The target is an aspartyl-phosphate phosphatase Spo0E family protein from Bacillus.

Target sequence: MLMAKLNDLIENKKLKLVELVKKHGFSHTKVLHLSQEIDKLINKYMIIKKEPYNSRVQSEQIHKINKENNLII

Starting nanobody, numbered sequentially along the chain: QVQLQESGGGLVQPGGSLRLSCIASGRTSSIHMAGWFRQVPGKERTFVSGIRWNSGDTYYVNSVKGRFTISRDRAKNTVYLQMNSLKPEDTAVYYCAAGLYGSGTEYWGQGTQVTVSS

All structures and binding changes described here are computed predictions, not experimental observations.

The first mutant changes G to L at position 99 in the binder's CDR3, and its predicted affinity falls relative to the parent sequence. G99 only grazes the target's F26 and S27, and with leucine there the complex cannot be modelled with confidence. Glycine has no side chain, so its light contact may mean a close fit with no room to spare. G99 stays.

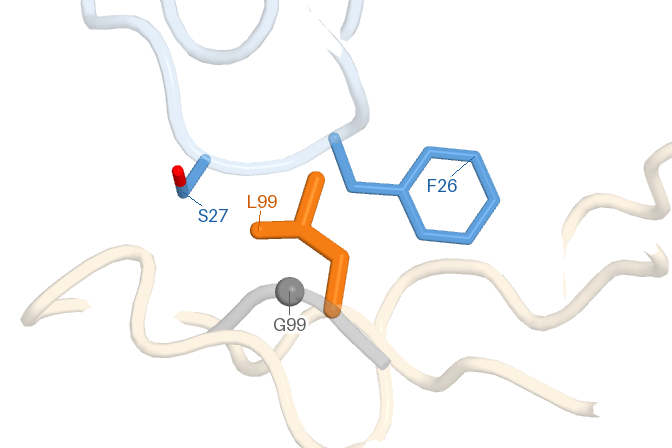
G to L at binder position 99, with the old residue in gray, the new one in orange and the target's F26 and S27 in blue. Throughout, dashed lines are the polar contacts of just the one model drawn; the text counts only contacts that most of the models share.

Substituting R to E at position 52 in CDR2 is predicted to leave the binder about as potent as before. R52 lies against the target's I38 and forms a salt bridge with its D39. E52 hydrogen-bonds to the target's S35 but puts a negative charge beside D39, and the salt bridge from the binder's D57 to the target's K14 also disappears. These contacts would suggest a loss, so they do not readily explain the even result. The parent sequence keeps R52.

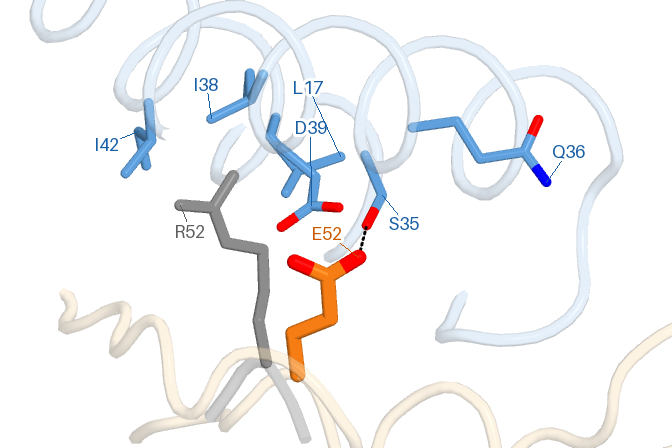
R to E at position 52, with the target's S35, I38 and D39 among the residues shown.

With G to V at position 35 in CDR1, the modelled interaction suffers badly. The binder's G35 just reaches the target's F26, a loop residue whose ring is surrounded by the binder's M33, F37, F47 and A97. The valine mutant has no reliable bound structure. My reading is that the missing side chain at position 35 helps make the pocket for that ring.

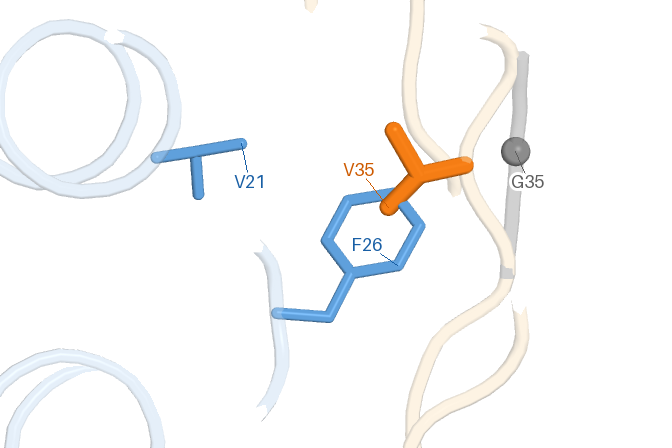
G to V at position 35, laid onto the parent's pose beside the target's V21 and F26.

As for G to R at position 35, the binder is expected to end up binding far worse. Glycine's slight contact with the target's F26 gives way to a complex too uncertain to interpret. Arginine would bring both length and a charge into a hydrophobic neighbourhood, and either could be costly.

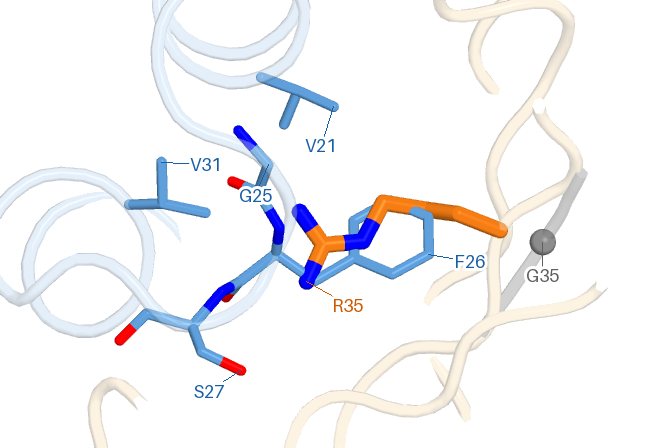
G to R at position 35, laid onto the parent's pose with the target's V21, G25, F26, S27 and V31.

For G to I at position 35, the computed verdict is a large loss. Isoleucine is in principle a good partner for the target's F26, which glycine hardly touches, yet no convincing binding mode emerges. Matching the ring's hydrophobic character probably counts for little if the side chain occupies its space.

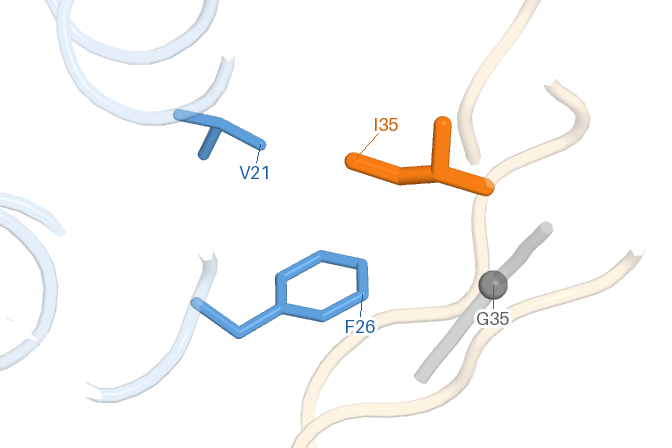
G to I at position 35, with the target's V21 and F26.

For the mutant with G to W at position 35, predicted affinity falls steeply. The largest side chain replaces the glycine next to the target's F26, and the binder can no longer be placed reliably. Aromatic rings can stack favorably, but presumably there is no room for that here.

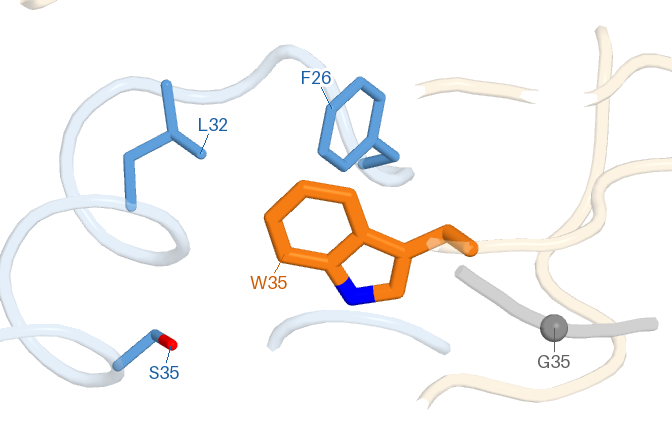
G to W at position 35, with the target's F26, L32 and S35.

Changing M to F at position 33 in CDR1 is predicted to make the binder less potent. M33 rests against the target's V21 and F26, whereas the phenylalanine mutant gives no trustworthy set of contacts. Methionine can bend around its neighbours, and a rigid ring may be unable to follow the same path. M33 is retained.

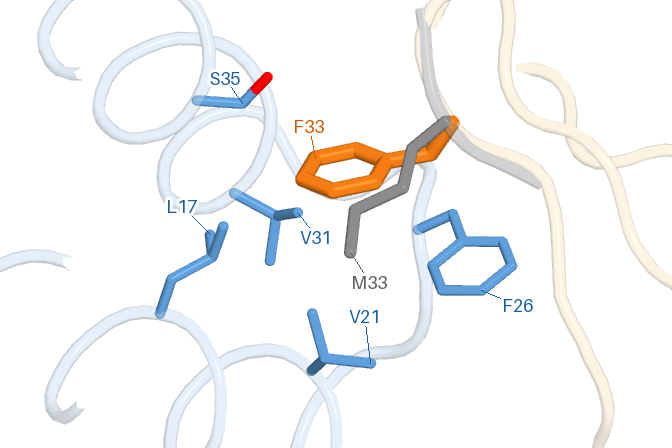
M to F at position 33, laid onto the parent's pose with target residues including V21 and F26.

The computed interaction suffers with T to D at position 105 in CDR3. Both residues hydrogen-bond to the target's S27 through their backbone, and the binder's R52 even gains packing against the target's S35. The contacts do not account for the loss, although the added charge could play a part. The substitution is dropped.

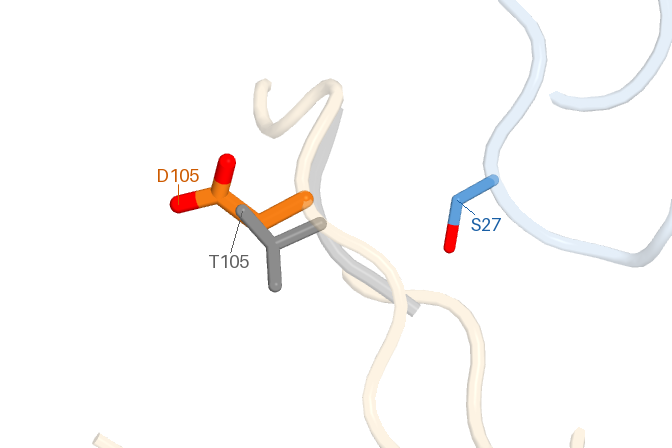
T to D at position 105, with the target's S27.

With G to L at position 35, the binder ends up with far weaker predicted binding. Where glycine brushes the target's F26, leucine leaves the bound arrangement unresolved. Leucine branches farther from the backbone than valine or isoleucine, so the branch point is unlikely to be the issue. Added bulk is the simplest explanation for all five substitutions, and G35 stays.

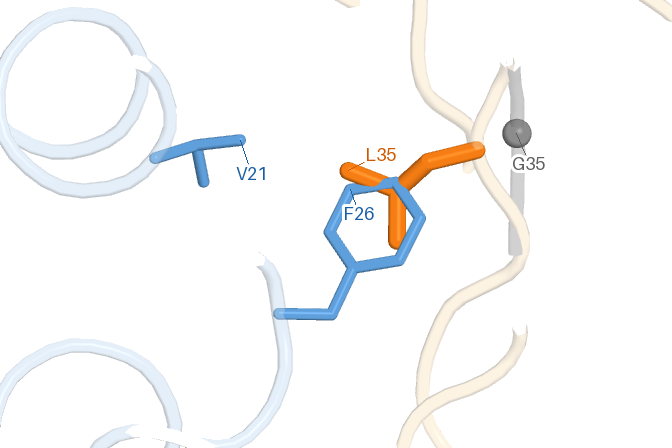
G to L at position 35, laid onto the parent's pose near the target's V21 and F26.

The predicted verdict on M to L at position 33 is neutral. L33 keeps methionine's contact with the target's F26 but not with its V21, and the binder's H32 loses its hydrogen bond to the F26 backbone. Taken with the phenylalanine result, this suggests that the site accommodates an aliphatic chain more easily than a ring. With no advantage to leucine, M33 remains.

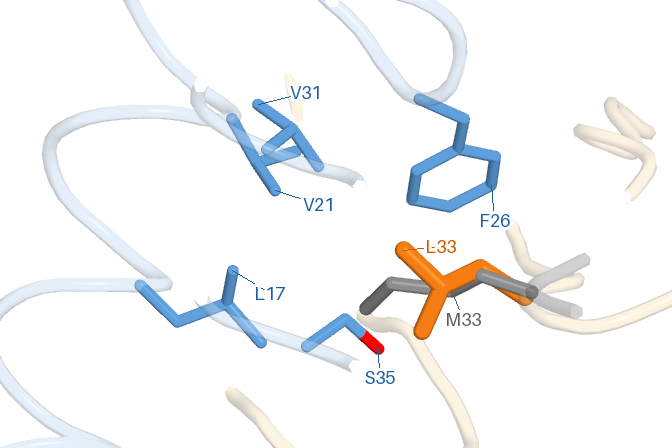
M to L at position 33, with target residues including V21, F26 and V31.

With G to S at position 50 in CDR2, modelled affinity falls. G50 is another glycine at the edge of contact with the target's F26, and even serine makes the binder's placement uncertain. Either the space is very tight or a hydroxyl is unwelcome beside the ring. The parent sequence is still the starting nanobody.

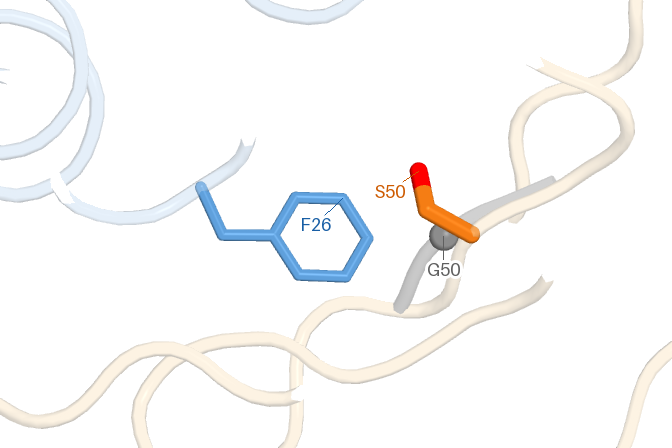
G to S at position 50, with the target's F26.

Substituting Y to W at position 101 in CDR3 is predicted to make the binder more potent. Y101 only skims the target's Q36 and D39, while W101 settles against L32, S35 and Q36 on the same helix. The broader indole probably covers this turn of the helix more fully, burying hydrophobic surface on L32. W101 enters the parent sequence.

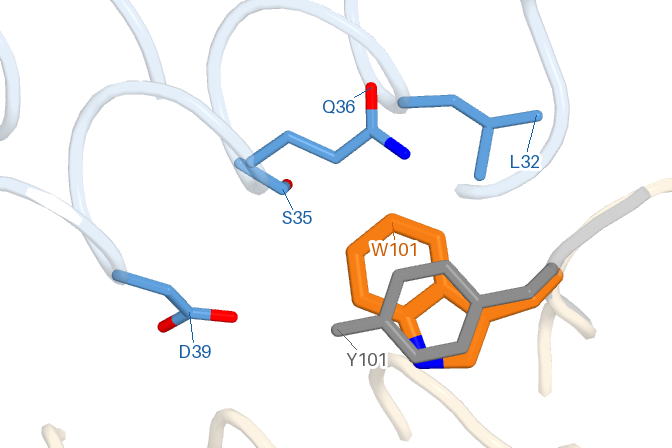
Y to W at position 101, with the target's L32, S35, Q36 and D39.

The modelled interaction is essentially unaffected by T to Y at position 105. The backbone hydrogen bond to the target's S27 persists, as one might expect of a bond that does not use the side chain. Elsewhere the binder's R52 gains a hydrogen bond to the target's S35, and its V61 comes against the target's K22, without a clear net benefit. T105 is kept.

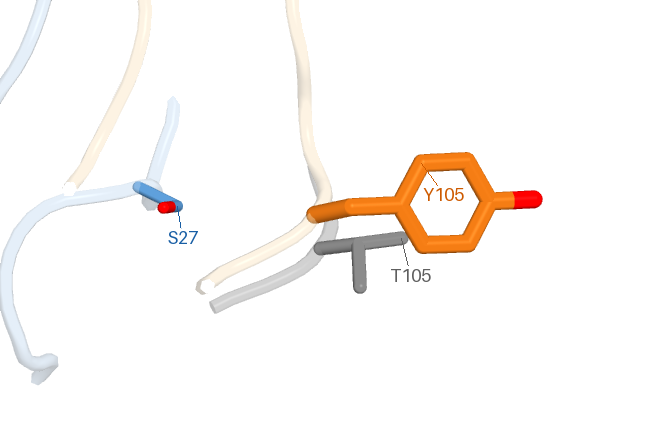
T to Y at position 105, with the target's S27.

As for S to G at position 103 in CDR3, the binder is expected to bind better. Serine and glycine both make only glancing contact with the target's S27 and L32. The binder's W101 actually loses its packing on L32, and its T105 loses the backbone bond to S27, so the contacts do not explain the gain. Glycine may let the loop adopt an easier conformation in this background. G103 is carried forward with W101.

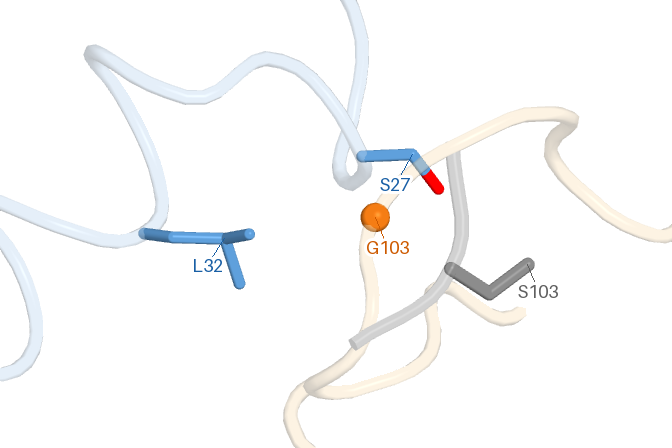
S to G at position 103, with the previous binder laid onto the new pose beside the target's S27 and L32.

For D to S at position 57 in CDR2, the computed verdict is a gain. D57 lies against the target's K14 and forms a salt bridge with it, whereas S57 hydrogen-bonds to the target's D39. Its neighbours in the binder join in: S55 also hydrogen-bonds to D39, and R52 packs against D39 and hydrogen-bonds to the target's S35. Removing a negative charge plausibly lets CDR2 gather around the target's carboxylate, and that network seems to outweigh the lost salt bridge. S57 joins the parent sequence.

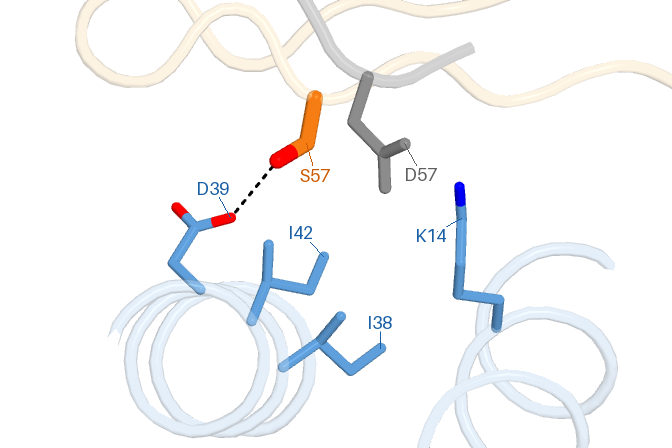
D to S at position 57, with the target's K14, I38, D39 and I42.

For the reversion G to S at position 103, predicted affinity stays about level. Either residue makes only marginal contact with the target's S27. The earlier advantage of glycine is not evident now that S57 is present, so it may depend on the background and should not be generalized. The parent sequence keeps G103.

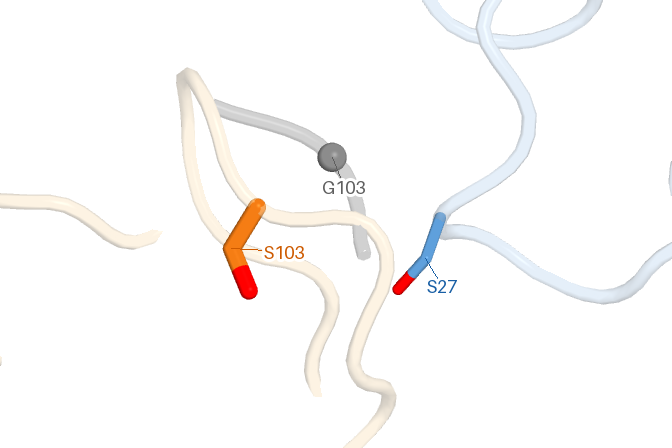
G to S at position 103, with the target's S27.

Changing S to L at position 55 in CDR2 is predicted to leave the binder about equally potent. S55 both touches and hydrogen-bonds to the target's D39. L55 gives up the hydrogen bond but stays against D39 and reaches the target's I42, so hydrophobic packing may compensate for the lost polar contact. S55 stays.

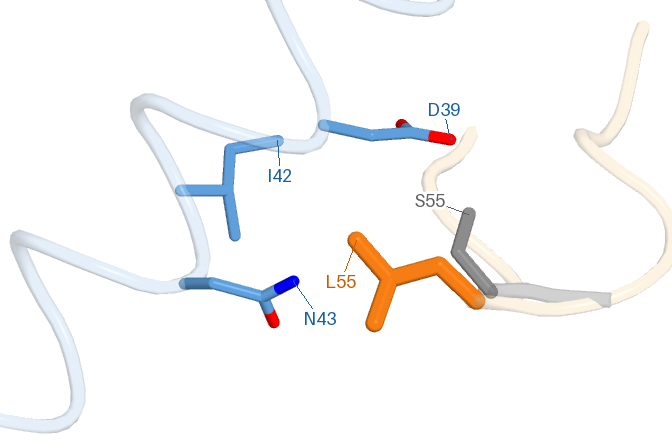
S to L at position 55, with the target's D39, I42 and N43.

The best design carries D to S at position 57, Y to W at position 101 and S to G at position 103. It is predicted to bind far better than the starting nanobody, and its interface is modelled with confidence.

Final sequence: QVQLQESGGGLVQPGGSLRLSCIASGRTSSIHMAGWFRQVPGKERTFVSGIRWNSGSTYYVNSVKGRFTISRDRAKNTVYLQMNSLKPEDTAVYYCAAGLWGGGTEYWGQGTQVTVSS

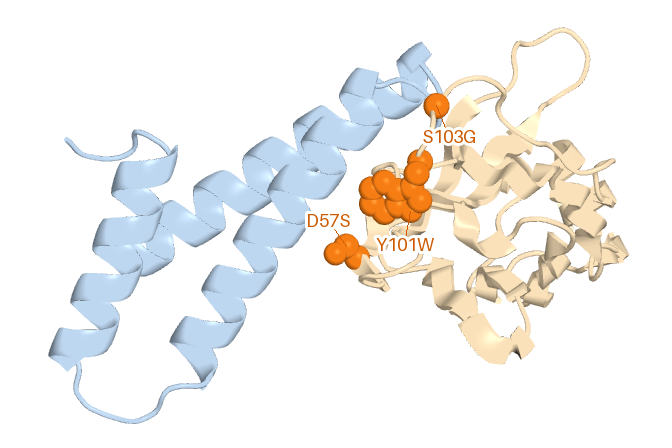
The whole final complex, with the target in pale blue, the binder in pale orange and the side chains that differ from the start as orange spheres.

What the predictions favor above all is a binder that leaves room for the target's F26 and lines that space with hydrophobic side chains. The binder's M33, F37, F47 and A97 pack around this residue, while H32 and E106 hydrogen-bond to its backbone. Position 33 appears to suit a flexible aliphatic chain, methionine or leucine, better than phenylalanine. The nearby glycines at binder positions 35, 50 and 99 are best left alone: every replacement tried lowers predicted binding, most severely at 35.

Along the target's helices, the predictions favor broad aromatic side chains. In the final model, the binder's W101 covers the target's L32 and Q36, its F47 reaches V18, V21 and K22, and its Y59 lies across K14, L17, V18 and I38. Of these binder positions, only 101 is tested by substitution, and there tryptophan is preferred to tyrosine.

Around the target's D39, the favored arrangement is a group of hydrogen-bond donors, the binder's R52, S55 and S57. The clearest preference is for small, neutral serine over aspartate at 57, since glutamate at 52 and leucine at 55 are each tolerated in the background where they are tried. In CDR3, glycine at 103 helps in one background and makes little difference in another, while position 105 accepts threonine or tyrosine, with aspartate best avoided.